# Designing a nanobody against a Sphingomonadaceae heme-binding protein

Target, a heme-binding protein from Sphingomonadaceae: MRLWSKALLGTILAMAADGATAQSPTPLPRNTTPPSPQNMPGDYFDIPQSAQLKVPLGPPASGRNSAPLSPPAPSISQKLAGLAAQTALASCAADGYAITVAVSDADGRIKAALAADGTRDNGLYMAMHKTLTVVGFHMSTLQLREKIEQDPSVLQQVKPNMSLLPGGMPIWKQGVLVGAIATSGASAYVEEKCAADGIASIIGQL

Starting nanobody, numbered sequentially along its chain: DVQLVESGGGLVQPGGSLRLSCAASESISNIFIMAWYRQGPGEQRELVAVILISGKLNYADSVKGRFTISRDNAKNMVYLLMSNLRPEDTAVYYCNRDLTGPWGQGTQVTVSS

Folding the sequences together gives this model.
């Protein structure tokens, strides 16, 4: 497992997913009982502020004076996030899997989310939590699992709403993290492949 | 779905011991991480102890040397043996898989003189 993920074996993802492991496929996350209404922080609705969508409350401002954004950090565009999400969904559909895809920027803000027809009812939740992990650790969820196996103290850095389930992958531009893509609704290997196909579809335009 | 049911909590004096149990409804033998969390009054849920599928262990500094996590894959059980309990160990304790939902009801541990 570790040897092929660290070896210079020439896999398609060897350099982009340094340290990636070929874990045996894990069971897909099952639909769970909804969070208790009583004091279940860190569940479905406790998304870190950096990962929440910034949606203005109240009427949209007229087009006269939208405040200029700060100079941008490198970040995936909405257009490329949408294309990556569509490609990942289509790649998994071609293999017979109905998945949910989430793509975030480098701060964990969702830029695109798609759910195939027939997906599981918690798929978007799971995909979004995988992107939070990727942004927080700058590595795929599978790479993080291998790092934890080597040094379990890394678990002290895992925050609420971060998922350790496979299927989340970083999006790099010239060595800088510009986003994350995650898939949910298939086996671990398939989810990672679909996410990788999404990245591959946009890599030339980053 | 794997359902996790915590039990074994209770009222105990400082310096005392308790063993918490977590019964899983399905096999845990292929689960990457089994863990215990706790949440004290008004506090965030805190990771206390983990046991990986490999058998490797990790503990929060506040409980190291006093708590022991173990898993029995044949019985689908996870245990937390707590010794030398202190008032600051008072919390609801939760069993968890893979550090993500779902969460069980938890079991209350109260340490008071």
């Amino acid at each position: 497992m570790r040897l092929w993920s660290k070896a210079l074996l020439g896999t398609i993802l060897a350099m982009a997913a340094d340290g990636a492991t070929a874990q045996s496929p894990t069971p897909l996350p099952r639909n769970t009982t909804p969070p208790s209404p009583q004091n279940m922080p860190g569940d479905y609705f406790d998304i870190p502020q950096s990962a929440q969508l910034k949606v203005p409350l109240g009427p949209p401002a007229s087009g006269r004076n939208s405040a200029p954004l700060s100079p941008p950090a490198p970040s995936i565009s909405q257009k490329l996030a949408g294309l990556a999400a569509q490609t990942a969904l289509a790649s998994c559909a071609a293999d017979g899997y109905a998945i949910t895809v989430a793509v975030s920027d480098a701060d964990g803000r969702i830029k695109a989310a798609l759910a195939a027809d027939g997906t599981r009812d918690n798929g978007l939740y799971m995909a979004m939590h995988k992107t939070l992990t990727v942004v927080g650790f700058h590595m795929s969820t599978l790479q993080l699992r291998e790092k934890i196996e080597q040094d379990p103290s890394v678990l002290q850095q895992v925050k609420p709403n971060m998922s350790l389930l496979p299927g989340g992958m970083p999006i790099w531009k010239q060595g800088v993290l510009v986003g994350a893509i995650a898939t949910s609704g298939a086996s671990a290997y398939v989810e990672e492949k679909c996410a990788a196909d999404g990245i591959a579809s946009i890599i030339g335009q980053l | 779905d794997v359902q996790l049911v915590e039990s074994g909590g209770g009222l105990v004096q400082p310096g005392g011991s308790l063993r918490l149990s977590c019964a899983a409804s399905e096999s845990i033998s292929n689960i990457f991480i089994m863990a215990w969390y706790r949440q004290g009054p008004g506090e965030q849920r805190e990771l206390v102890a983990v046991i990986l599928i490999s058998g490797k262990l990790n503990y929060a500094d506040s409980v190291k040397g006093r708590f022991t996590i173990s898993r029995d894959n044949a019985k689908n059980m996870v245990y937390l043996l707590m010794s030398n309990l202190r008032p600051e160990d008072t919390a609801v304790y939760y069993c968890n898989r893979d550090l993500t939902g779902p969460w069980g009801q938890g079991t209350q541990v109260t340490v008071s003189s």

All structures and mutation effects here are computed predictions, not measurements.

## CDR3 and the target's loop

Problem: The binder's T100, in CDR3, only grazes target M126. Is T100V predicted to be a gain-of-affinity mutation?

Solution: No, predicted affinity is about the same, and T100 stays. The pose shifts and valine packs against target M126, but this nonpolar contact brings no clear benefit.

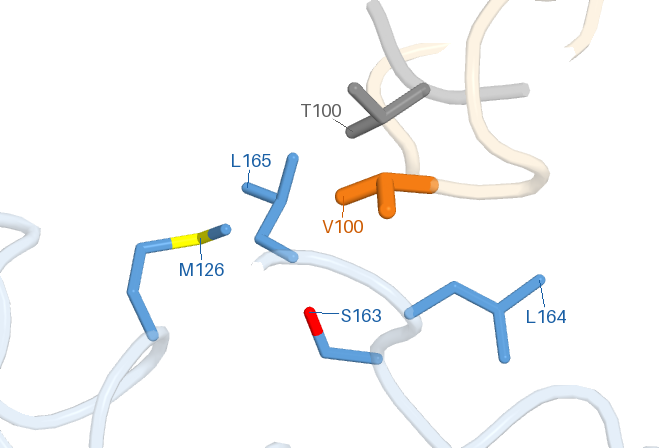
T100V, with the old side chain in gray, the new one in orange, and target M126, S163, L164 and L165 in blue. In every panel, a dashed line is a polar contact in that particular model; some don't hold up in repeat predictions, and the text doesn't count them.

Problem: The binder's D98, also in CDR3, rests against target L165. Assess whether the D98Y mutant is likely to gain or lose affinity.

Solution: It is predicted to lose affinity, so D98 stays. No reliable pose emerges, leaving it unclear whether the lost charge or the added bulk is responsible.

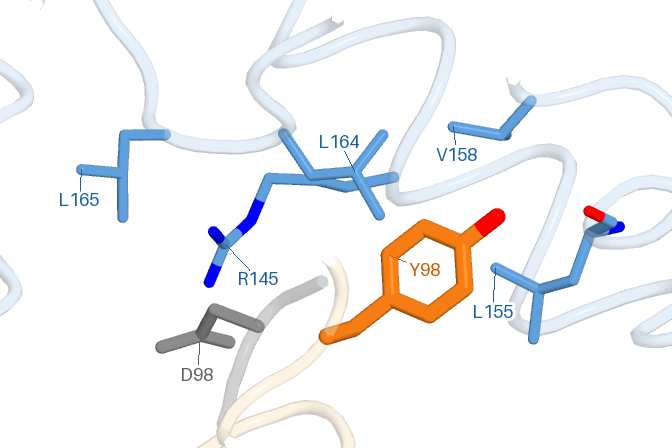
D98Y laid onto the earlier pose, near target R145, L164 and L165.

Problem: The binder's L99 sits against target loop residues V158 and L164. Does L99N make the modelled binding stronger?

Solution: Yes, predicted binding rises sharply, and this mutant becomes the best design so far. Asparagine keeps both contacts and adds hydrogen bonds to the backbone of target K159 and M162. Its amide probably satisfies polar groups in the loop that leucine cannot. As the pose shifts, binder F32 reaches target E149, and binder K56 and D98 form salt bridges with target E149 and R145, respectively.

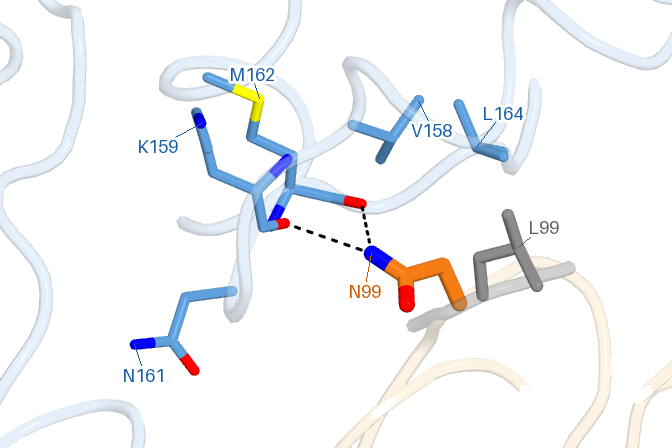
L99N beside target V158, K159, M162 and L164, with the old binder laid onto the new pose.

## CDR1 and CDR2 along the target's helices

Problem: The binder's F32, in CDR1, lies against target R145, I148 and E149. Is F32L tolerated without loss of predicted affinity?

Solution: Yes, and predicted affinity even improves, so F32L is carried forward. Leucine still touches target R145 and E149. In the shifted pose, binder K56 gains a hydrogen bond to the backbone of target Q150, while target E149 loses its hydrogen bond with binder S54 and its salt bridge with K56. The smaller side chain may let the loops settle differently, though these mixed changes do not clearly explain the gain.

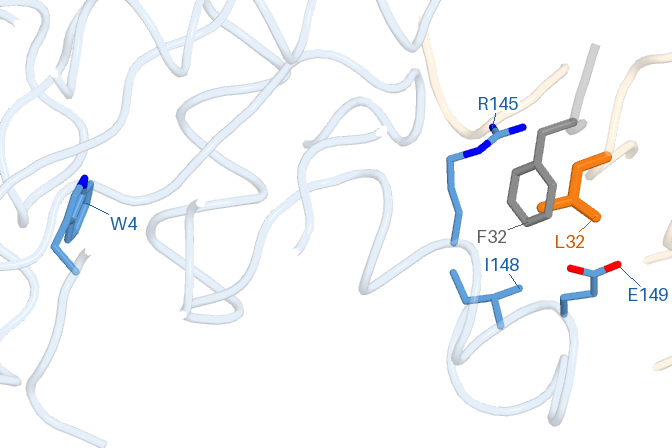
F32L beside target R145, I148 and E149.

Problem: The binder's neighboring I33 now contacts target I148 and L164. How does the I33L mutant compare with the best design so far?

Solution: Its predicted affinity falls far short, and I33 stays. Leucine meets target L155 instead, and the shift separates binder L47 from target Q156 and binder N58 from target S153. Both side chains are hydrophobic and equal in size, so the position of the branch probably matters.

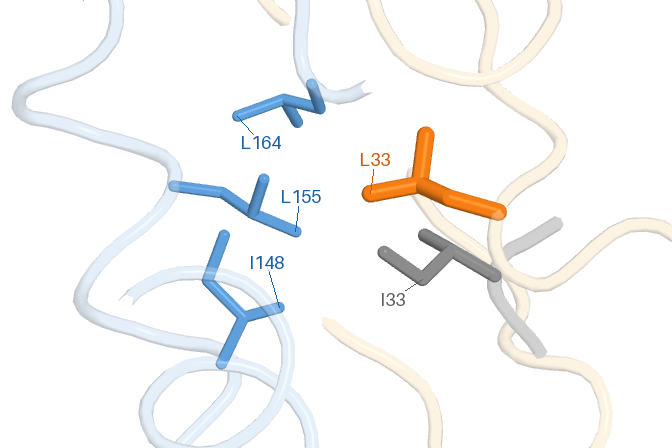
I33L among target I148, L155 and L164.

Problem: In the binder's CDR2, L57 brushes target P152, N58 contacts target P152 and S153 and hydrogen-bonds to Q156, and the Y59 backbone also bonds to that glutamine. Are L57F, N58L and Y59S together predicted to give a gain of affinity?

Solution: No, they greatly reduce predicted affinity, and none is kept. Binder F57 reaches target L13, L58 retains only target P152, and S59 has no stable contact. Binder I33 gains target L155, while L47 loses target Q156. Losing the hold on Q156 is a plausible cause, but no single mutation can be blamed.

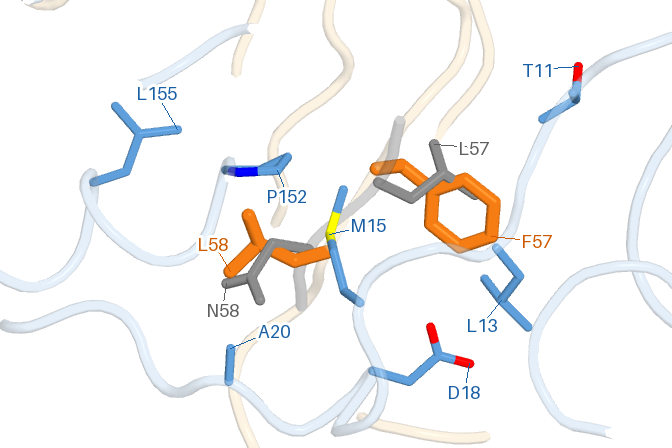
N58L and L57F near target L13, P152 and L155, with the old binder laid onto the new pose.

## Polar contacts of CDR3 and CDR2

Problem: The binder's N99 touches target V158 and L164 and bonds to the backbone of K159 and M162. Is the reversion N99L likely to gain or lose affinity?

Solution: It is predicted to lose a great deal, so N99 stays. The mutant has no dependable pose. Leucine cannot make side-chain hydrogen bonds, which supports the idea that these explain asparagine's advantage.

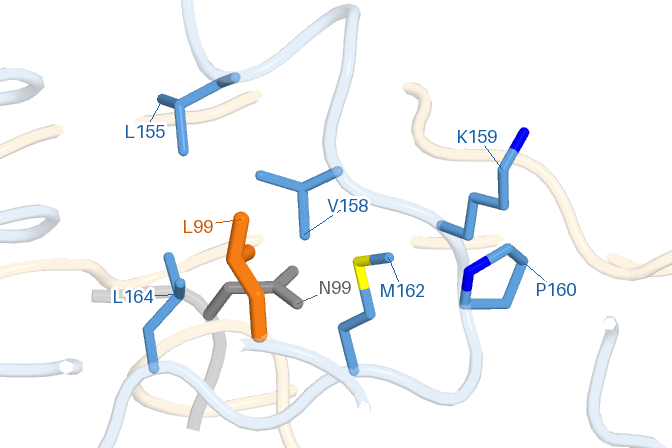
N99L beside target V158, K159, M162 and L164.

Problem: The binder's T100 now hydrogen-bonds to target S163 and packs against S163 and L165. Does T100D make the binder bind better in the prediction?

Solution: No, predicted binding is worse, and T100 stays. In a shifted pose, aspartate contacts target M126 and L165 without the bond to S163. Placing a charge between nonpolar side chains may add to the cost.

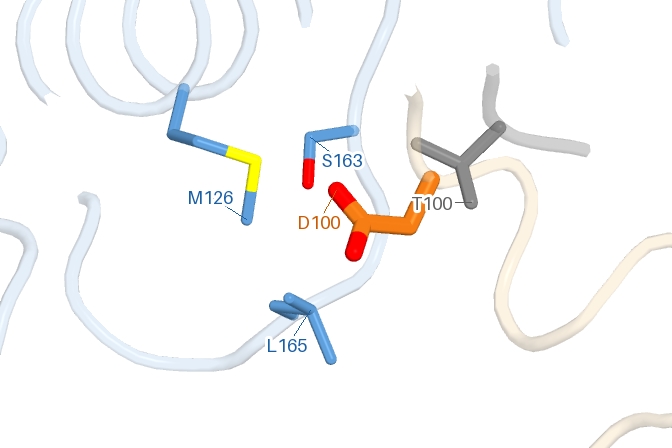
T100D near target M126, S163 and L165.

Problem: The binder's N99 holds its amide against the backbone of target K159 and M162. Is N99F tolerated without loss of predicted affinity?

Solution: No, much of the predicted affinity is lost, and N99 is retained. No trustworthy pose is available, but a phenyl ring cannot replace the amide's hydrogen bonds and may crowd the loop.

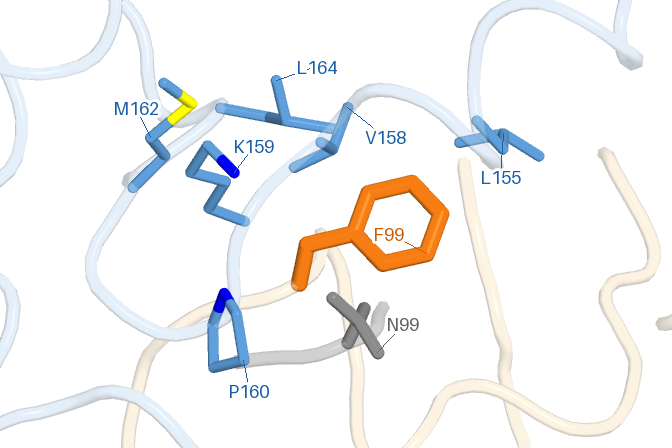
N99F with target V158, K159, P160, M162 and L164.

Problem: The binder's K56, in CDR2, bonds to the backbone of target E149 and Q150 and leans on P152. How does K56E compare with the best design so far?

Solution: It falls far short in predicted affinity, so K56 stays. Glutamate keeps the contact with target P152 but loses the hydrogen bonds. Binder L52 also leaves target I148, while I33 gains target L155. The likely reason is that lysine can donate hydrogen bonds to backbone carbonyls, whereas glutamate cannot and may be repelled by target E149.

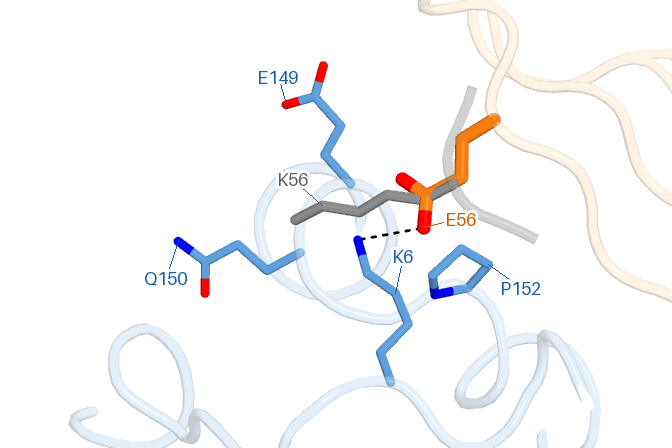
K56E beside target E149, Q150 and P152.

## Across the binding loops

Problem: Binder L32 contacts target R145 and E149; binder N58 contacts target P152, S153 and Q156; and binder N99 bonds to the backbone of target K159 and M162. Is L32V with N58Q and N99Y predicted to be a gain-of-affinity combination?

Solution: No, predicted affinity drops steeply, and the mutations are discarded. There is no reliable pose to interpret. The other replacements of N99 make N99Y a suspect, but its effect is not isolated.

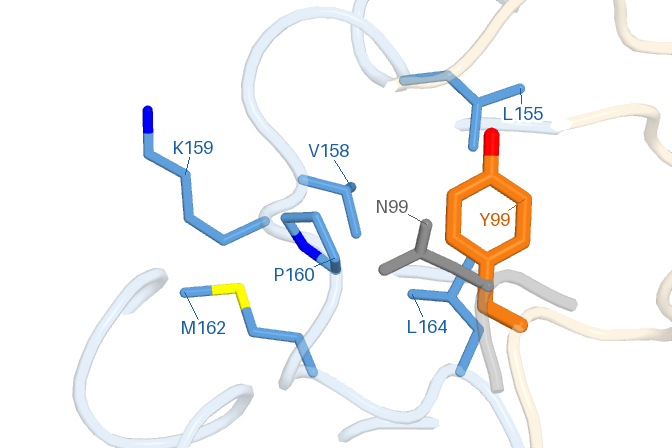
N99Y near target V158, K159, M162 and L164.

Problem: The binder's P102, at the end of CDR3, lightly touches target N122. Assess whether P102H is likely to gain or lose affinity.

Solution: A loss is predicted, and P102 stays. Histidine reaches target M126, but the pose shifts and binder T100 loses its hydrogen bond to target S163. Proline's rigid ring may help position CDR3 despite making little contact itself.

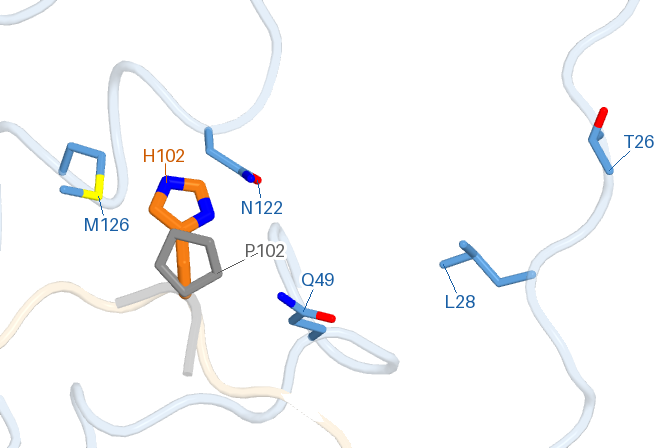
P102H near target N122 and M126.

Problem: Back in CDR1, the binder's L32 rests on target R145 and E149. Does L32I improve modelled binding?

Solution: No, predicted binding stays about the same, and L32 is kept. Isoleucine touches the same residues, suggesting that either shape fits. The pose adjusts: binder D1 forms a salt bridge with target R120, binder I33 trades target L164 for R145, and binder N99 gains target L155, with no clear net effect.

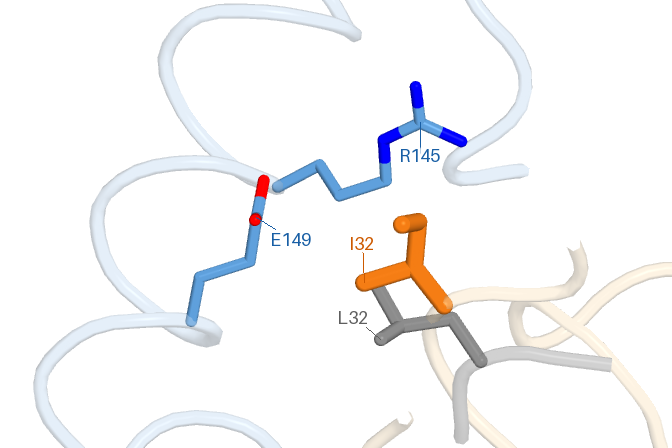
L32I beside target R145 and E149.

Problem: The binder's L32 still lies against target R145 and E149. Is L32P tolerated without loss of predicted affinity?

Solution: No, the predicted loss is large, and L32 stays. Proline touches only target R145. Binder D98 loses its salt bridge to R145, along with its packing and backbone-to-backbone bond with target L164; it instead contacts and bonds to target S163 and makes a different bond to the L164 backbone. Proline's constrained backbone may reshape CDR1 and disturb how CDR3 sits.

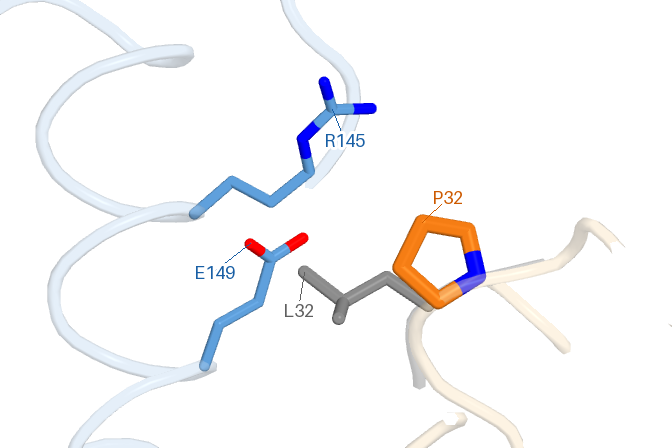
L32P beside target R145 and E149.

Problem: The binder's N99 packs against target V158 and L164 while bonding to the loop's backbone. How does N99G compare with the best design so far?

Solution: It falls far short in predicted affinity, and N99 stays. Glycine only skims target P160, M162, S163 and L164, and binder D98 loses its packing against L164. Since removing the side chain hurts too, crowding alone cannot explain this position: the amide's hydrogen bonds probably matter.

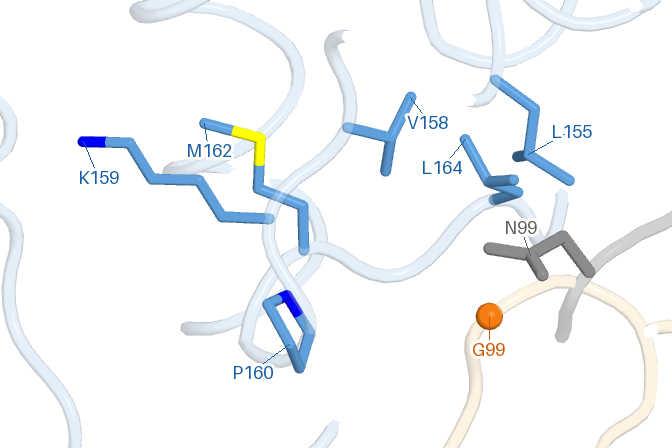
N99G with target V158, K159, P160, M162 and L164.

## The ends of CDR2 and CDR3

Problem: The backbone of binder Y59 bonds to target Q156, binder G101 grazes target Y125 and M126, and binder P102 brushes target N122. Are Y59F, G101N and P102S together predicted to raise affinity?

Solution: No, they reduce predicted affinity, and none is kept. Binder N101 packs against target Y125, but F59 only skims target Q156, and S102 makes faint contact with target N122 and M126. Binder I33 gains target L155, while L47 loses target Q156 and T100 loses its bond to target S163. The lost hydrogen bonds may outweigh the new packing, though the mutations cannot be judged separately.

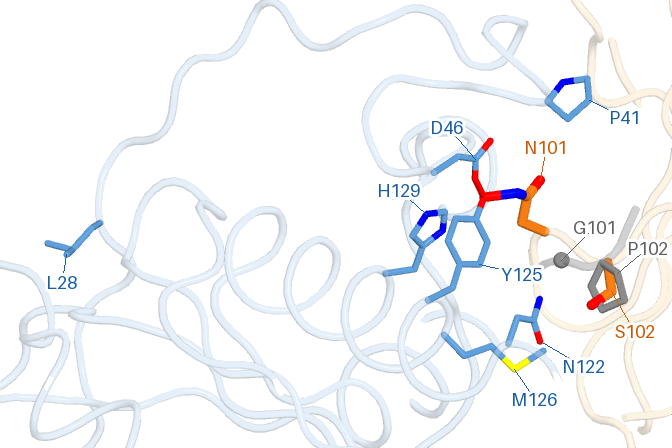
G101N and P102S near target N122, Y125, M126 and H129.

Problem: Binder L32 touches target R145 and E149; binder N58 touches target P152 and S153 and bonds to Q156; and binder T100 bonds to target S163 and touches L165. Assess whether a mutant combining L32F, N58Y and T100V is likely to gain or lose affinity.

Solution: It is predicted to gain affinity and becomes the best design so far. The binder adopts a different pose. F32 contacts target R145, I148 and E149; Y58 lies across target P152, S153, L155 and Q156; and V100 nestles among target Y125, M126, H129, N161, M162 and S163. Broader packing plausibly makes up for the hydrogen bonds given up. The credit belongs to the combination: on earlier designs, T100V alone is neutral and leucine beats phenylalanine at position 32.

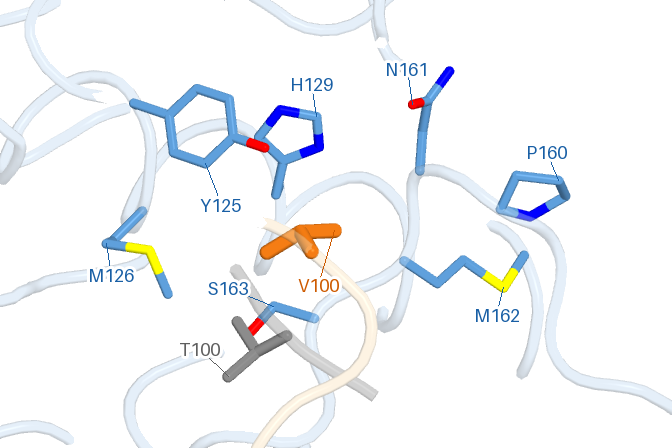
T100V among target Y125, M126, H129, N161, M162 and S163.

Problem: The backbone of the binder's G101 now hydrogen-bonds to target Y125. Does G101I strengthen modelled binding?

Solution: No, predicted binding is weaker, and G101 stays. Isoleucine packs against target Y44, Y125 and H129, but the backbone bond disappears. Binder D1 loses its packing against target R120, Y58 leaves target L155, and D98 loses its bond to target S163. In exchange, binder I33 meets target I148, Y58 bonds to target Q156, and D98 forms a salt bridge with target R145. Glycine may allow a close approach or backbone shape that a branched side chain prevents.

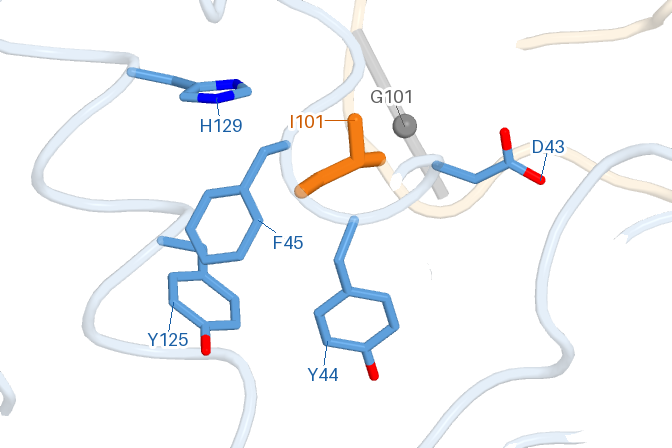
G101I near target Y44, Y125 and H129, with the old binder laid onto the new pose.

## The whole interface

The best design overall carries N58Y, L99N and T100V, with position 32 back at its original phenylalanine. Its interface is modelled with confidence, and its predicted binding is far better than that of the starting nanobody.

Final sequence: DVQLVESGGGLVQPGGSLRLSCAASESISNIFIMAWYRQGPGEQRELVAVILISGKLYYADSVKGRFTISRDNAKNMVYLLMSNLRPEDTAVYYCNRDNVGPWGQGTQVTVSS

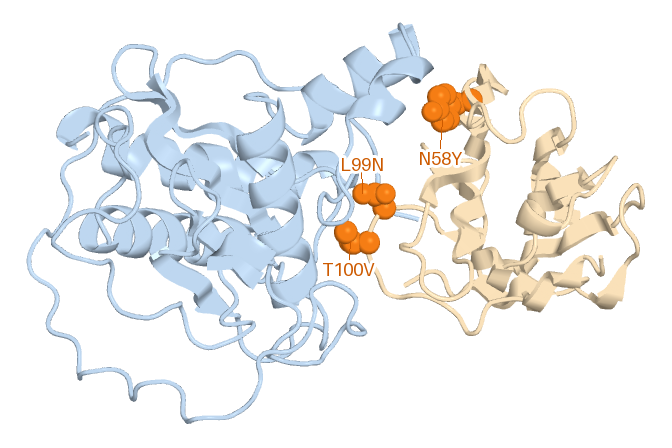
The final complex, with the target in pale blue, the binder in pale orange, and side chains that differ from the start as orange spheres.

The predictions favor a binder that engages both the target's loop from V158 to L165 and its helical surface from R145 to Q156. The clearest preference is for asparagine at binder position 99, whose small amide reaches the loop's backbone. Around it in CDR3, they favor aspartate at 98 for polar contacts, glycine at 101 and proline at 102.

Along the helices, they favor a hydrogen-bond donor, lysine, at binder position 56, isoleucine at 33, and a sizeable hydrophobic side chain at 32. Binder V50 and L52 add packing and S54 bonds to target E149, though these positions are untested. Tyrosine at 58 and valine at 100 supply broad packing when combined with F32.

The predictions argue against leucine, aromatic rings or glycine at binder position 99, negative charge at 56 or 100, proline at 32, leucine at 33, and bulky replacements at 98, 101 or 102.